# Substitutions in a minibinder against Protein S100

The target is Protein S100 from Amniota.

Target sequence: MSHPTETERCIESLIAVFQRYAGRNRKNNTLSKTEFLAFMNTELAAFTKNQKDPGVLDRMMKKLDLNCDGQLDFQEFLNLIGGLAVACHESFLSAPQKHI

Starting binder sequence: SSEFREFIREAIRAARANARDPKAVIEAAERVAEKYARKYGGSPEGERRARFYYVVAYLIALLIIRQAEEEEEEEEEEQ

Co-folded model of the target and the binder:
Amino acid sequence: MSHPTETERCIESLIAVFQRYAGRNRKNNTLSKTEFLAFMNTELAAFTKNQKDPGVLDRMMKKLDLNCDGQLDFQEFLNLIGGLAVACHESFLSAPQKHI
Amino acid sequence: SSEFREFIREAIRAARANARDPKAVIEAAERVAEKYARKYGGSPEGERRARFYYVVAYLIALLIIRQAEEEEEEEEEEQ
Repeated sequence: MSHPTETERCIESLIAVFQRYAGRNRKNNTLSKTEFLAFMNTELAAFTKNQKDPGVLDRMMKKLDLNCDGQLDFQEFLNLIGGLAVACHESFLSAPQKHI
Repeated sequence: SSEFREFIREAIRAARANARDPKAVIEAAERVAEKYARKYGGSPEGERRARFYYVVAYLIALLIIRQAEEEEEEEEEEQ
């Protein structure tokens, strides 16, 4: 029996977080708009607490929602996570990392 | 790719130039995304790439707004 590596734990954590917010009343593989907003305002609260444009999260979700069904699947969720990771990495490239 | 990295740097720079006004930060990053996204389209793959520029621009805007707020809090604590 092998123990998970740090990368494997990160992947498992992302899956767990997605499933915690997706389909709370039904086991489905998508986030509704309400669930997406709950995720952003809870798990990424530091990024959302001080922005004043009520439509920015809506516009972001519309761009993430590739099949235009009003829901985000796990792949679309990972596009969000990957975009954030790249933005943070480039922003802090020449300096010590700060808390996300 | 170098284009995407140039986009990231340009978006960060534009957002930082407006860091004291969150609405302006979002608008500045969005304009950079539009500049890069407009060369893609007319195919499903081009559409996905165009959309991703906007997603990243919005995330950059939120990051810069957060960083500016943290800097203001640190300055207030020093006073």

All structures and outcomes here are computed predictions, and none is measured in an assay.

## E30->R

Binder E30, in helix 2, forms a salt bridge with target R59. Modeling suggests that, upon E30->R, the binder loses affinity. No reliable bound structure emerges, plausibly because two positive charges now face each other. The starting design remains the baseline.

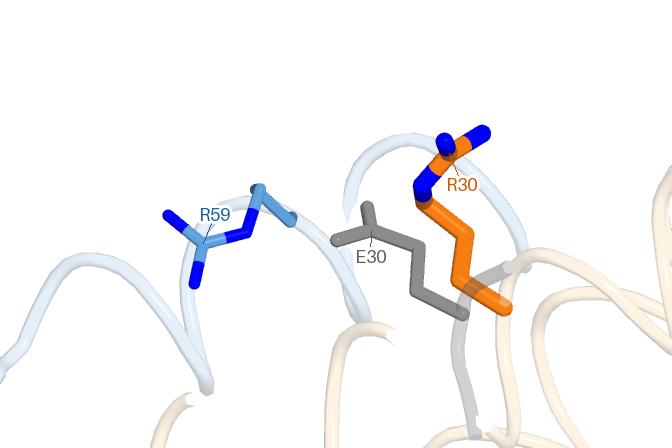
E30->R beside target R59, with the old side chain gray, the new one orange and target residues blue. Each close-up shows one of several predicted models, with close polar atoms joined by dashes; the text follows the consensus of the predictions, so the two can differ.

## I26->L

Binder I26, also in helix 2, rests against target V56. After I26->L, the binder is predicted to bind more weakly than the baseline. Its placement becomes uncertain, and the substitution is dropped. Both side chains are equally large and hydrophobic, so the branching pattern may matter.

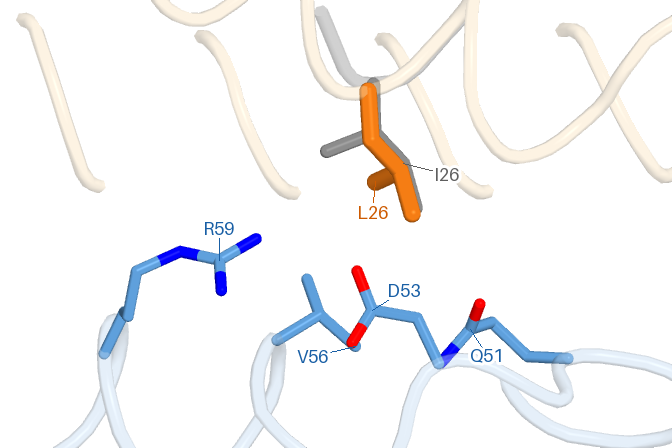
I26->L with target Q51, D53, V56 and R59.

## F4->Y

Binder F4, in helix 1, contacts target V86. The likely effect of F4->Y is that predicted binding gets neither stronger nor weaker. The tyrosine only grazes V86, and binder F52 loses touch with target G83, suggesting that both contacts are dispensable. The baseline stands.

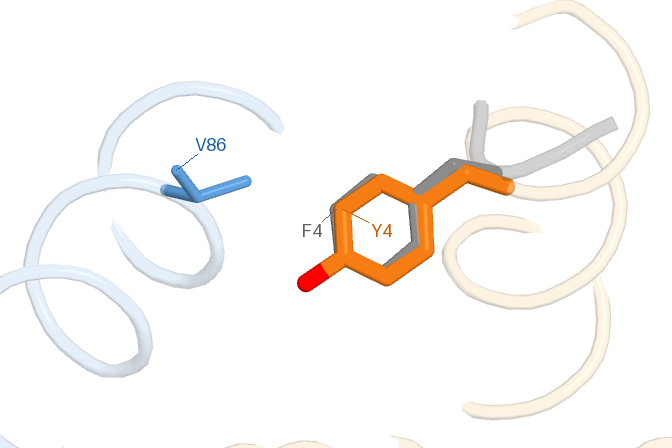
F4->Y with target V86.

## Y54->Q and E74->N

In binder helix 3, Y54 lies against target K63, while E74 has no stable partner. Together, Y54->Q and E74->N leave computed affinity about as it is. Q54 keeps the K63 contact and adds a hydrogen bond, perhaps compensating for the lost ring, and N74 remains unengaged. Neither is retained.

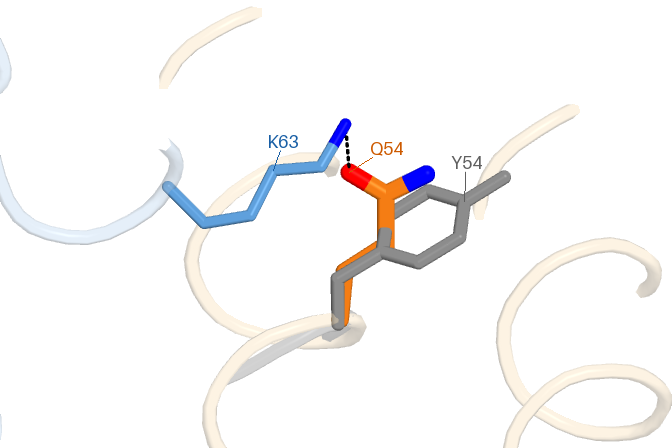
Y54->Q with target K63.

## E30->S

This variant places a small, neutral residue at binder position 30, the salt-bridge partner of target R59. Modeling suggests that, upon E30->S, the binder loses affinity. No dependable complex is obtained, and E30 stays. Serine introduces no repulsion, so losing the salt bridge itself appears costly.

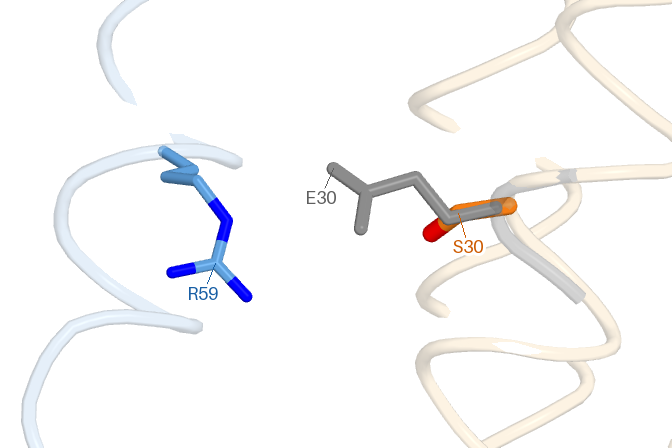
E30->S, superimposed on the earlier design's pose, with target R59.

## R51->D and Q67->E

In binder helix 3, R51 touches target K63 and hydrogen-bonds to the backbone of target K62 and D65, while Q67 hydrogen-bonds to target S91. After R51->D and Q67->E, the binder shows a predicted gain in affinity, and this variant becomes the baseline.

D51 forms a salt bridge with K63, and E67 keeps the bond to S91. Binder F4 and F52 lose their contacts with target V86 and G83, respectively. An acid facing lysine is an attractive explanation, but neither substitution is tested alone.

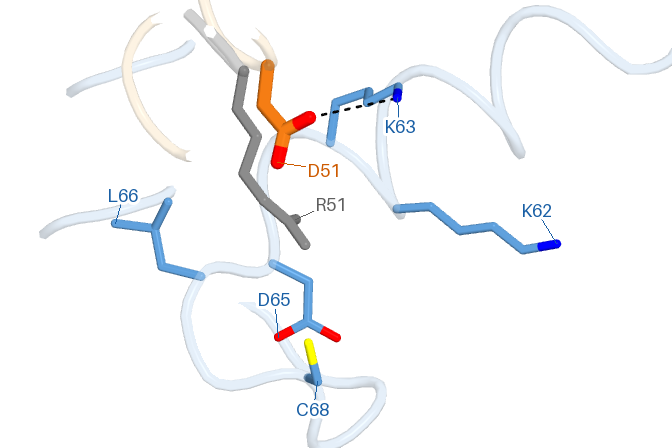
R51->D with target K62, K63, D65, L66 and C68.

## K23->V

Binder K23, in helix 2, only brushes target K52. The likely effect of K23->V is stronger predicted binding, and it joins the baseline. Valine settles against K52, probably using the lysine's hydrocarbon stem while removing repulsion between like charges.

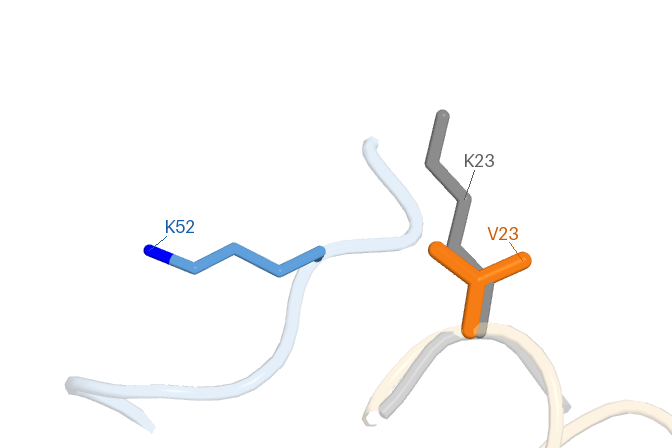
K23->V with target K52.

## L62->H

Binder L62, in helix 3, sits against target F47 and Q51. L62->H sharply weakens computed affinity and is discarded. The variant has no trustworthy bound pose. A polar ring probably suits the hydrophobic surface around F47 poorly.

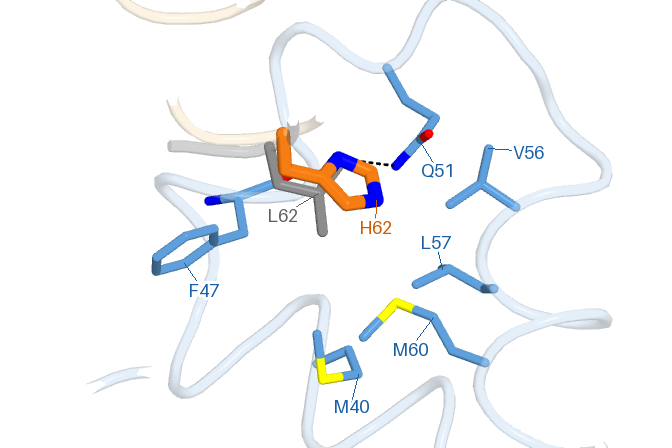
L62->H with target M40, F47, Q51, V56, L57 and M60.

## E30->D and L63->A

Binder E30 pairs with target R59, and binder L63, in helix 3, contacts target F47, A87 and C88. Modeling suggests that, upon E30->D and L63->A, the binder loses much of its affinity. No clear binding arrangement emerges, and both are dropped. Aspartate may be too short to reach R59, and alanine may leave a cavity, but the effects cannot be separated.

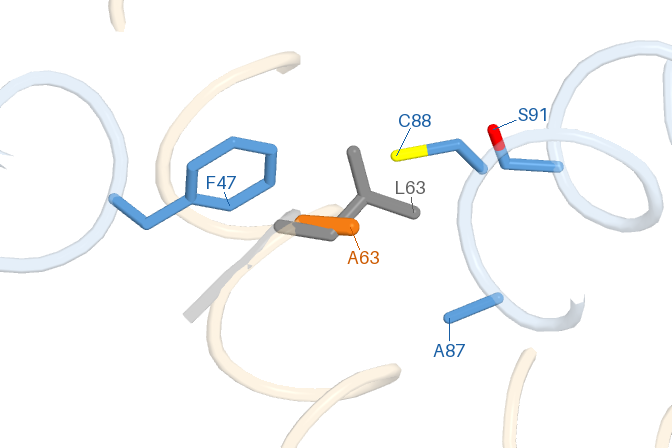
L63->A with target F47, A87, C88 and S91.

## R9->Q

Binder R9, in helix 1, lies against target E90 and forms a salt bridge with it. After R9->Q, predicted affinity is on a par with the baseline, which is kept. Glutamine maintains the contact and hydrogen-bonds to E90, so a positive charge seems unnecessary here.

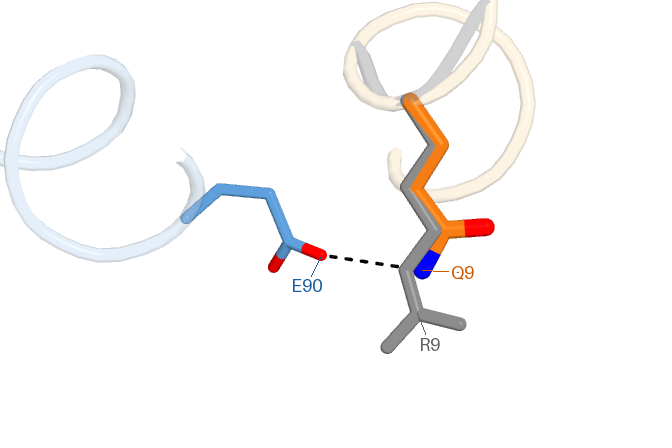
R9->Q with target E90.

## R66->Q and E69->Y

In binder helix 3, R66 rests on target A46 and F47, and E69 on target N50. The likely effect of R66->Q and E69->Y is weaker predicted binding, so neither is kept. Y69 still touches N50, but Q66 contacts only A46, and binder E67 loses its hydrogen bond to target S91. Reduced coverage of F47 may contribute, although the pairing leaves the cause open.

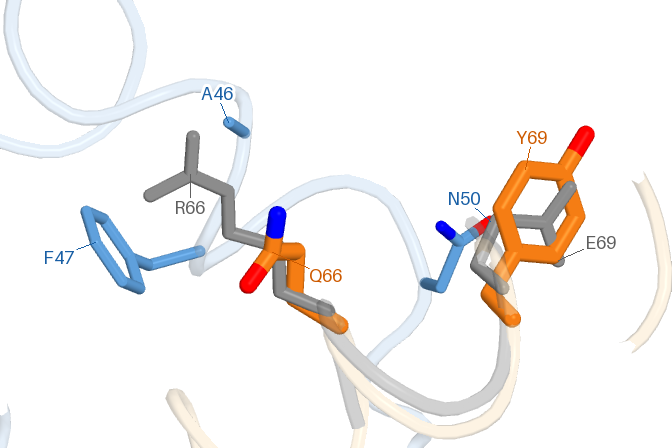
R66->Q and E69->Y with target A46, F47 and N50.

## V55->M

Binder V55, in helix 3, contacts target K63 and L64. V55->M leaves computed affinity essentially unchanged and is not adopted.

Methionine additionally reaches target M60 and L80, and binder F4, I8 and I26 gain contacts with target G83, A87 and R59, respectively. However, binder V23 and R48 part from target K52 and L66, and binder Y58 loses its hydrogen bond to R59. The gains and losses may cancel.

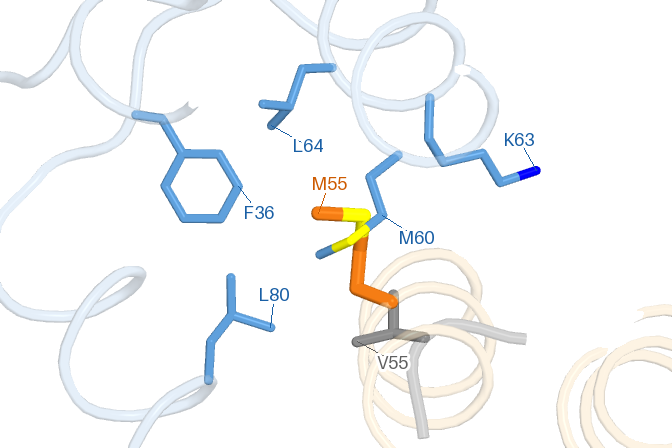
V55->M with target F36, M60, K63, L64 and L80.

## R9->L and I65->R

Binder R9 forms its salt bridge with target E90, while binder I65, in helix 3, touches target N50 and Q51. Modeling suggests that, upon R9->L and I65->R, affinity falls steeply. The binder has no well-defined position on the target, and the baseline stands. Leucine cannot hydrogen-bond to E90 as glutamine does, and arginine brings charge and length to a compact contact. Either could be responsible.

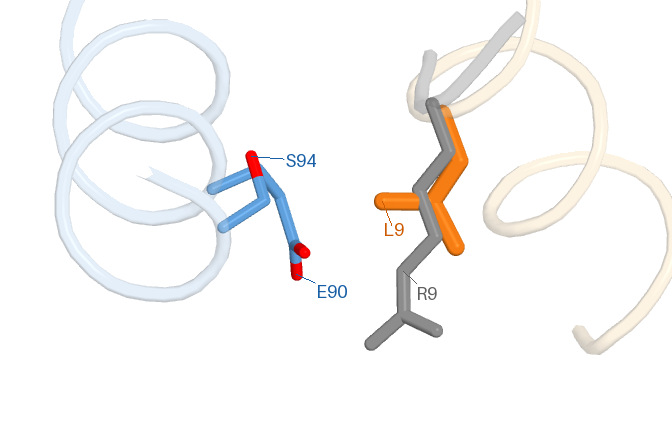
R9->L with target E90 and S94.

## L63->V

Binder L63 occupies the surface formed by target F47, A87 and C88. After L63->V, the binder shows a predicted gain in affinity, giving a new baseline. Valine keeps all three contacts, and binder I60 now reaches A87, although binder R5 and R9 lose their salt bridges to target E90. A somewhat smaller hydrophobic side chain may let helix 3 sit closer while still filling the space.

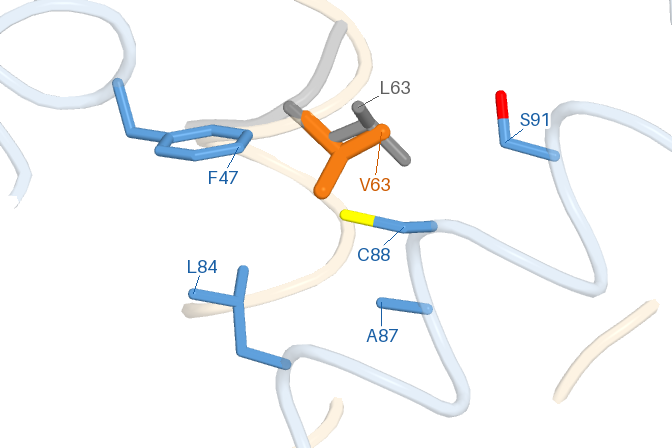
L63->V with target F47, L84, A87, C88 and S91.

## V56->Q and E69->K

In binder helix 3, V56 scarcely reaches target G83, while E69 touches and hydrogen-bonds to target N50. The likely effect of V56->Q and E69->K is stronger predicted binding, and both enter the baseline. Q56 lies against G83 and hydrogen-bonds to its backbone, which glycine leaves accessible. K69 keeps the N50 contact without the hydrogen bond. The new backbone bond may explain the gain, but no variant isolates it.

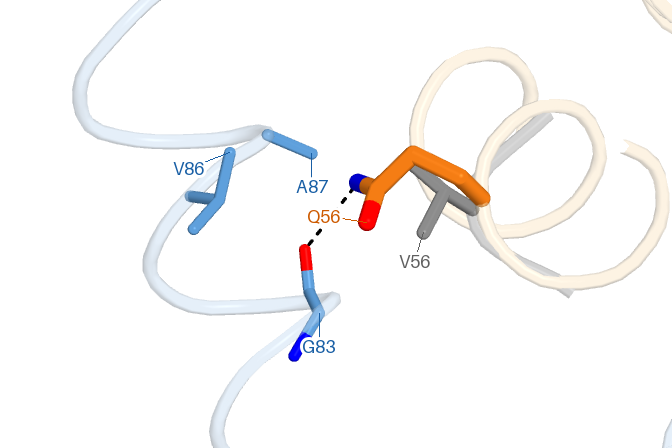
V56->Q with target G83, V86 and A87.

## E30->I and L59->F

Binder E30 pairs with target R59, and binder L59, in helix 3, nestles among target M60, L80, G83 and L84. Together, E30->I and L59->F greatly weaken computed affinity and are rejected.

I30 has no stable target contact, while F59 keeps the leucine's partners. Binder L62 gains target M60, but binder I26 and I60 lose target Q51 and A87, respectively. The missing salt bridge fits the earlier results at position 30, and crowding by the ring may add to the loss.

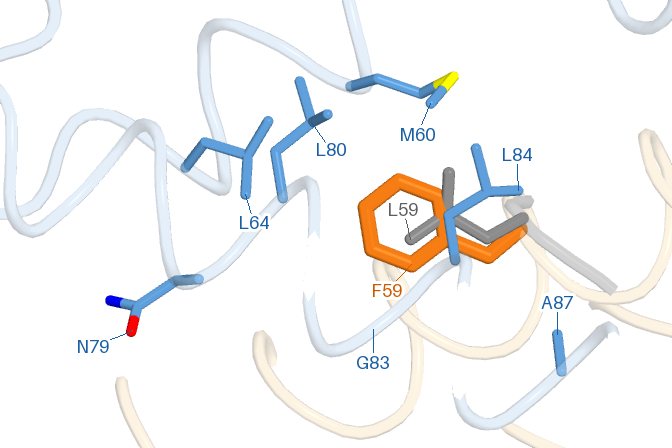
L59->F with target M60, L64, N79, L80, G83, L84 and A87.

## I26->V

In the current baseline, binder I26 touches target Q51, D53 and V56. Modeling suggests that, upon I26->V, the binder retains its affinity, and the baseline is unchanged. Valine keeps D53 and V56 but gives up Q51. Unlike leucine, it shares isoleucine's branch next to the backbone, which may be the shape this site prefers.

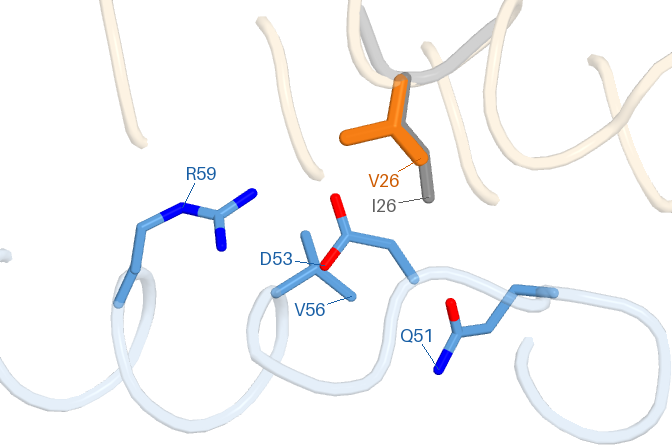
I26->V with target Q51, D53, V56 and R59.

## R16->Q and I65->F

Binder R16, in helix 1, hydrogen-bonds to target S91, including its backbone, and to S94. Binder I65 contacts target N50 and Q51. After R16->Q and I65->F, the binder shows a large predicted loss in affinity, and neither is kept. Q16 loses the hydrogen bonds and only skims S94, while F65 contacts N50 alone. Glutamine's shorter reach and the ring's bulk could both contribute.

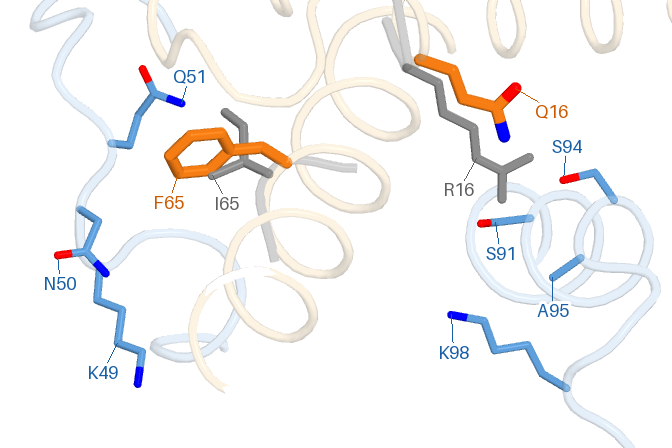
R16->Q and I65->F with target K49, N50, Q51, S91, S94, A95 and K98.

## Final design

The best design carries K23->V, R51->D, V56->Q, L63->V, Q67->E and E69->K. It is predicted to bind far more strongly than the starting design, with a confidently modeled interface.

Final binder sequence: SSEFREFIREAIRAARANARDPVAVIEAAERVAEKYARKYGGSPEGERRADFYYVQAYLIALVIIREAKEEEEEEEEEQ

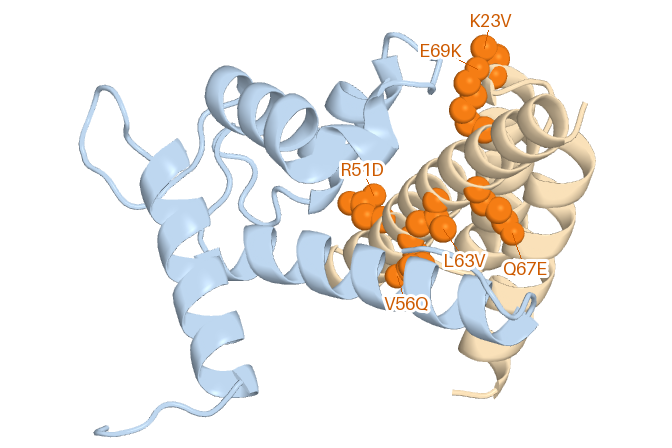
The final complex, with the target pale blue, the binder pale orange and side chains that differ from the start as orange spheres.

## What the target wants from a binder

The predictions favor an aliphatic core on binder helix 3, with V55, L59, L62 and V63 covering target F47, M60, L64, L80, L84, A87 and C88. Fit appears to matter more than size: valine improves on leucine at 63, methionine adds nothing at 55, and histidine at 62 is strongly disfavored. In helix 2, they favor valine at 23 and isoleucine or valine, rather than leucine, at 26.

Around this core, the predictions favor glutamate at binder position 30 opposite target R59, since every variant replacing it fares worse. Binder D51 against target K63 and binder Q56 against target G83 are also favored, though each is supported only as part of a pair. The salt bridges to target E90 appear dispensable.

Binder R16, L59, I65 and R66 are best preserved, and alanine at 63 and leucine at 9 treated with caution, although the predicted losses at these positions all come from double substitutions.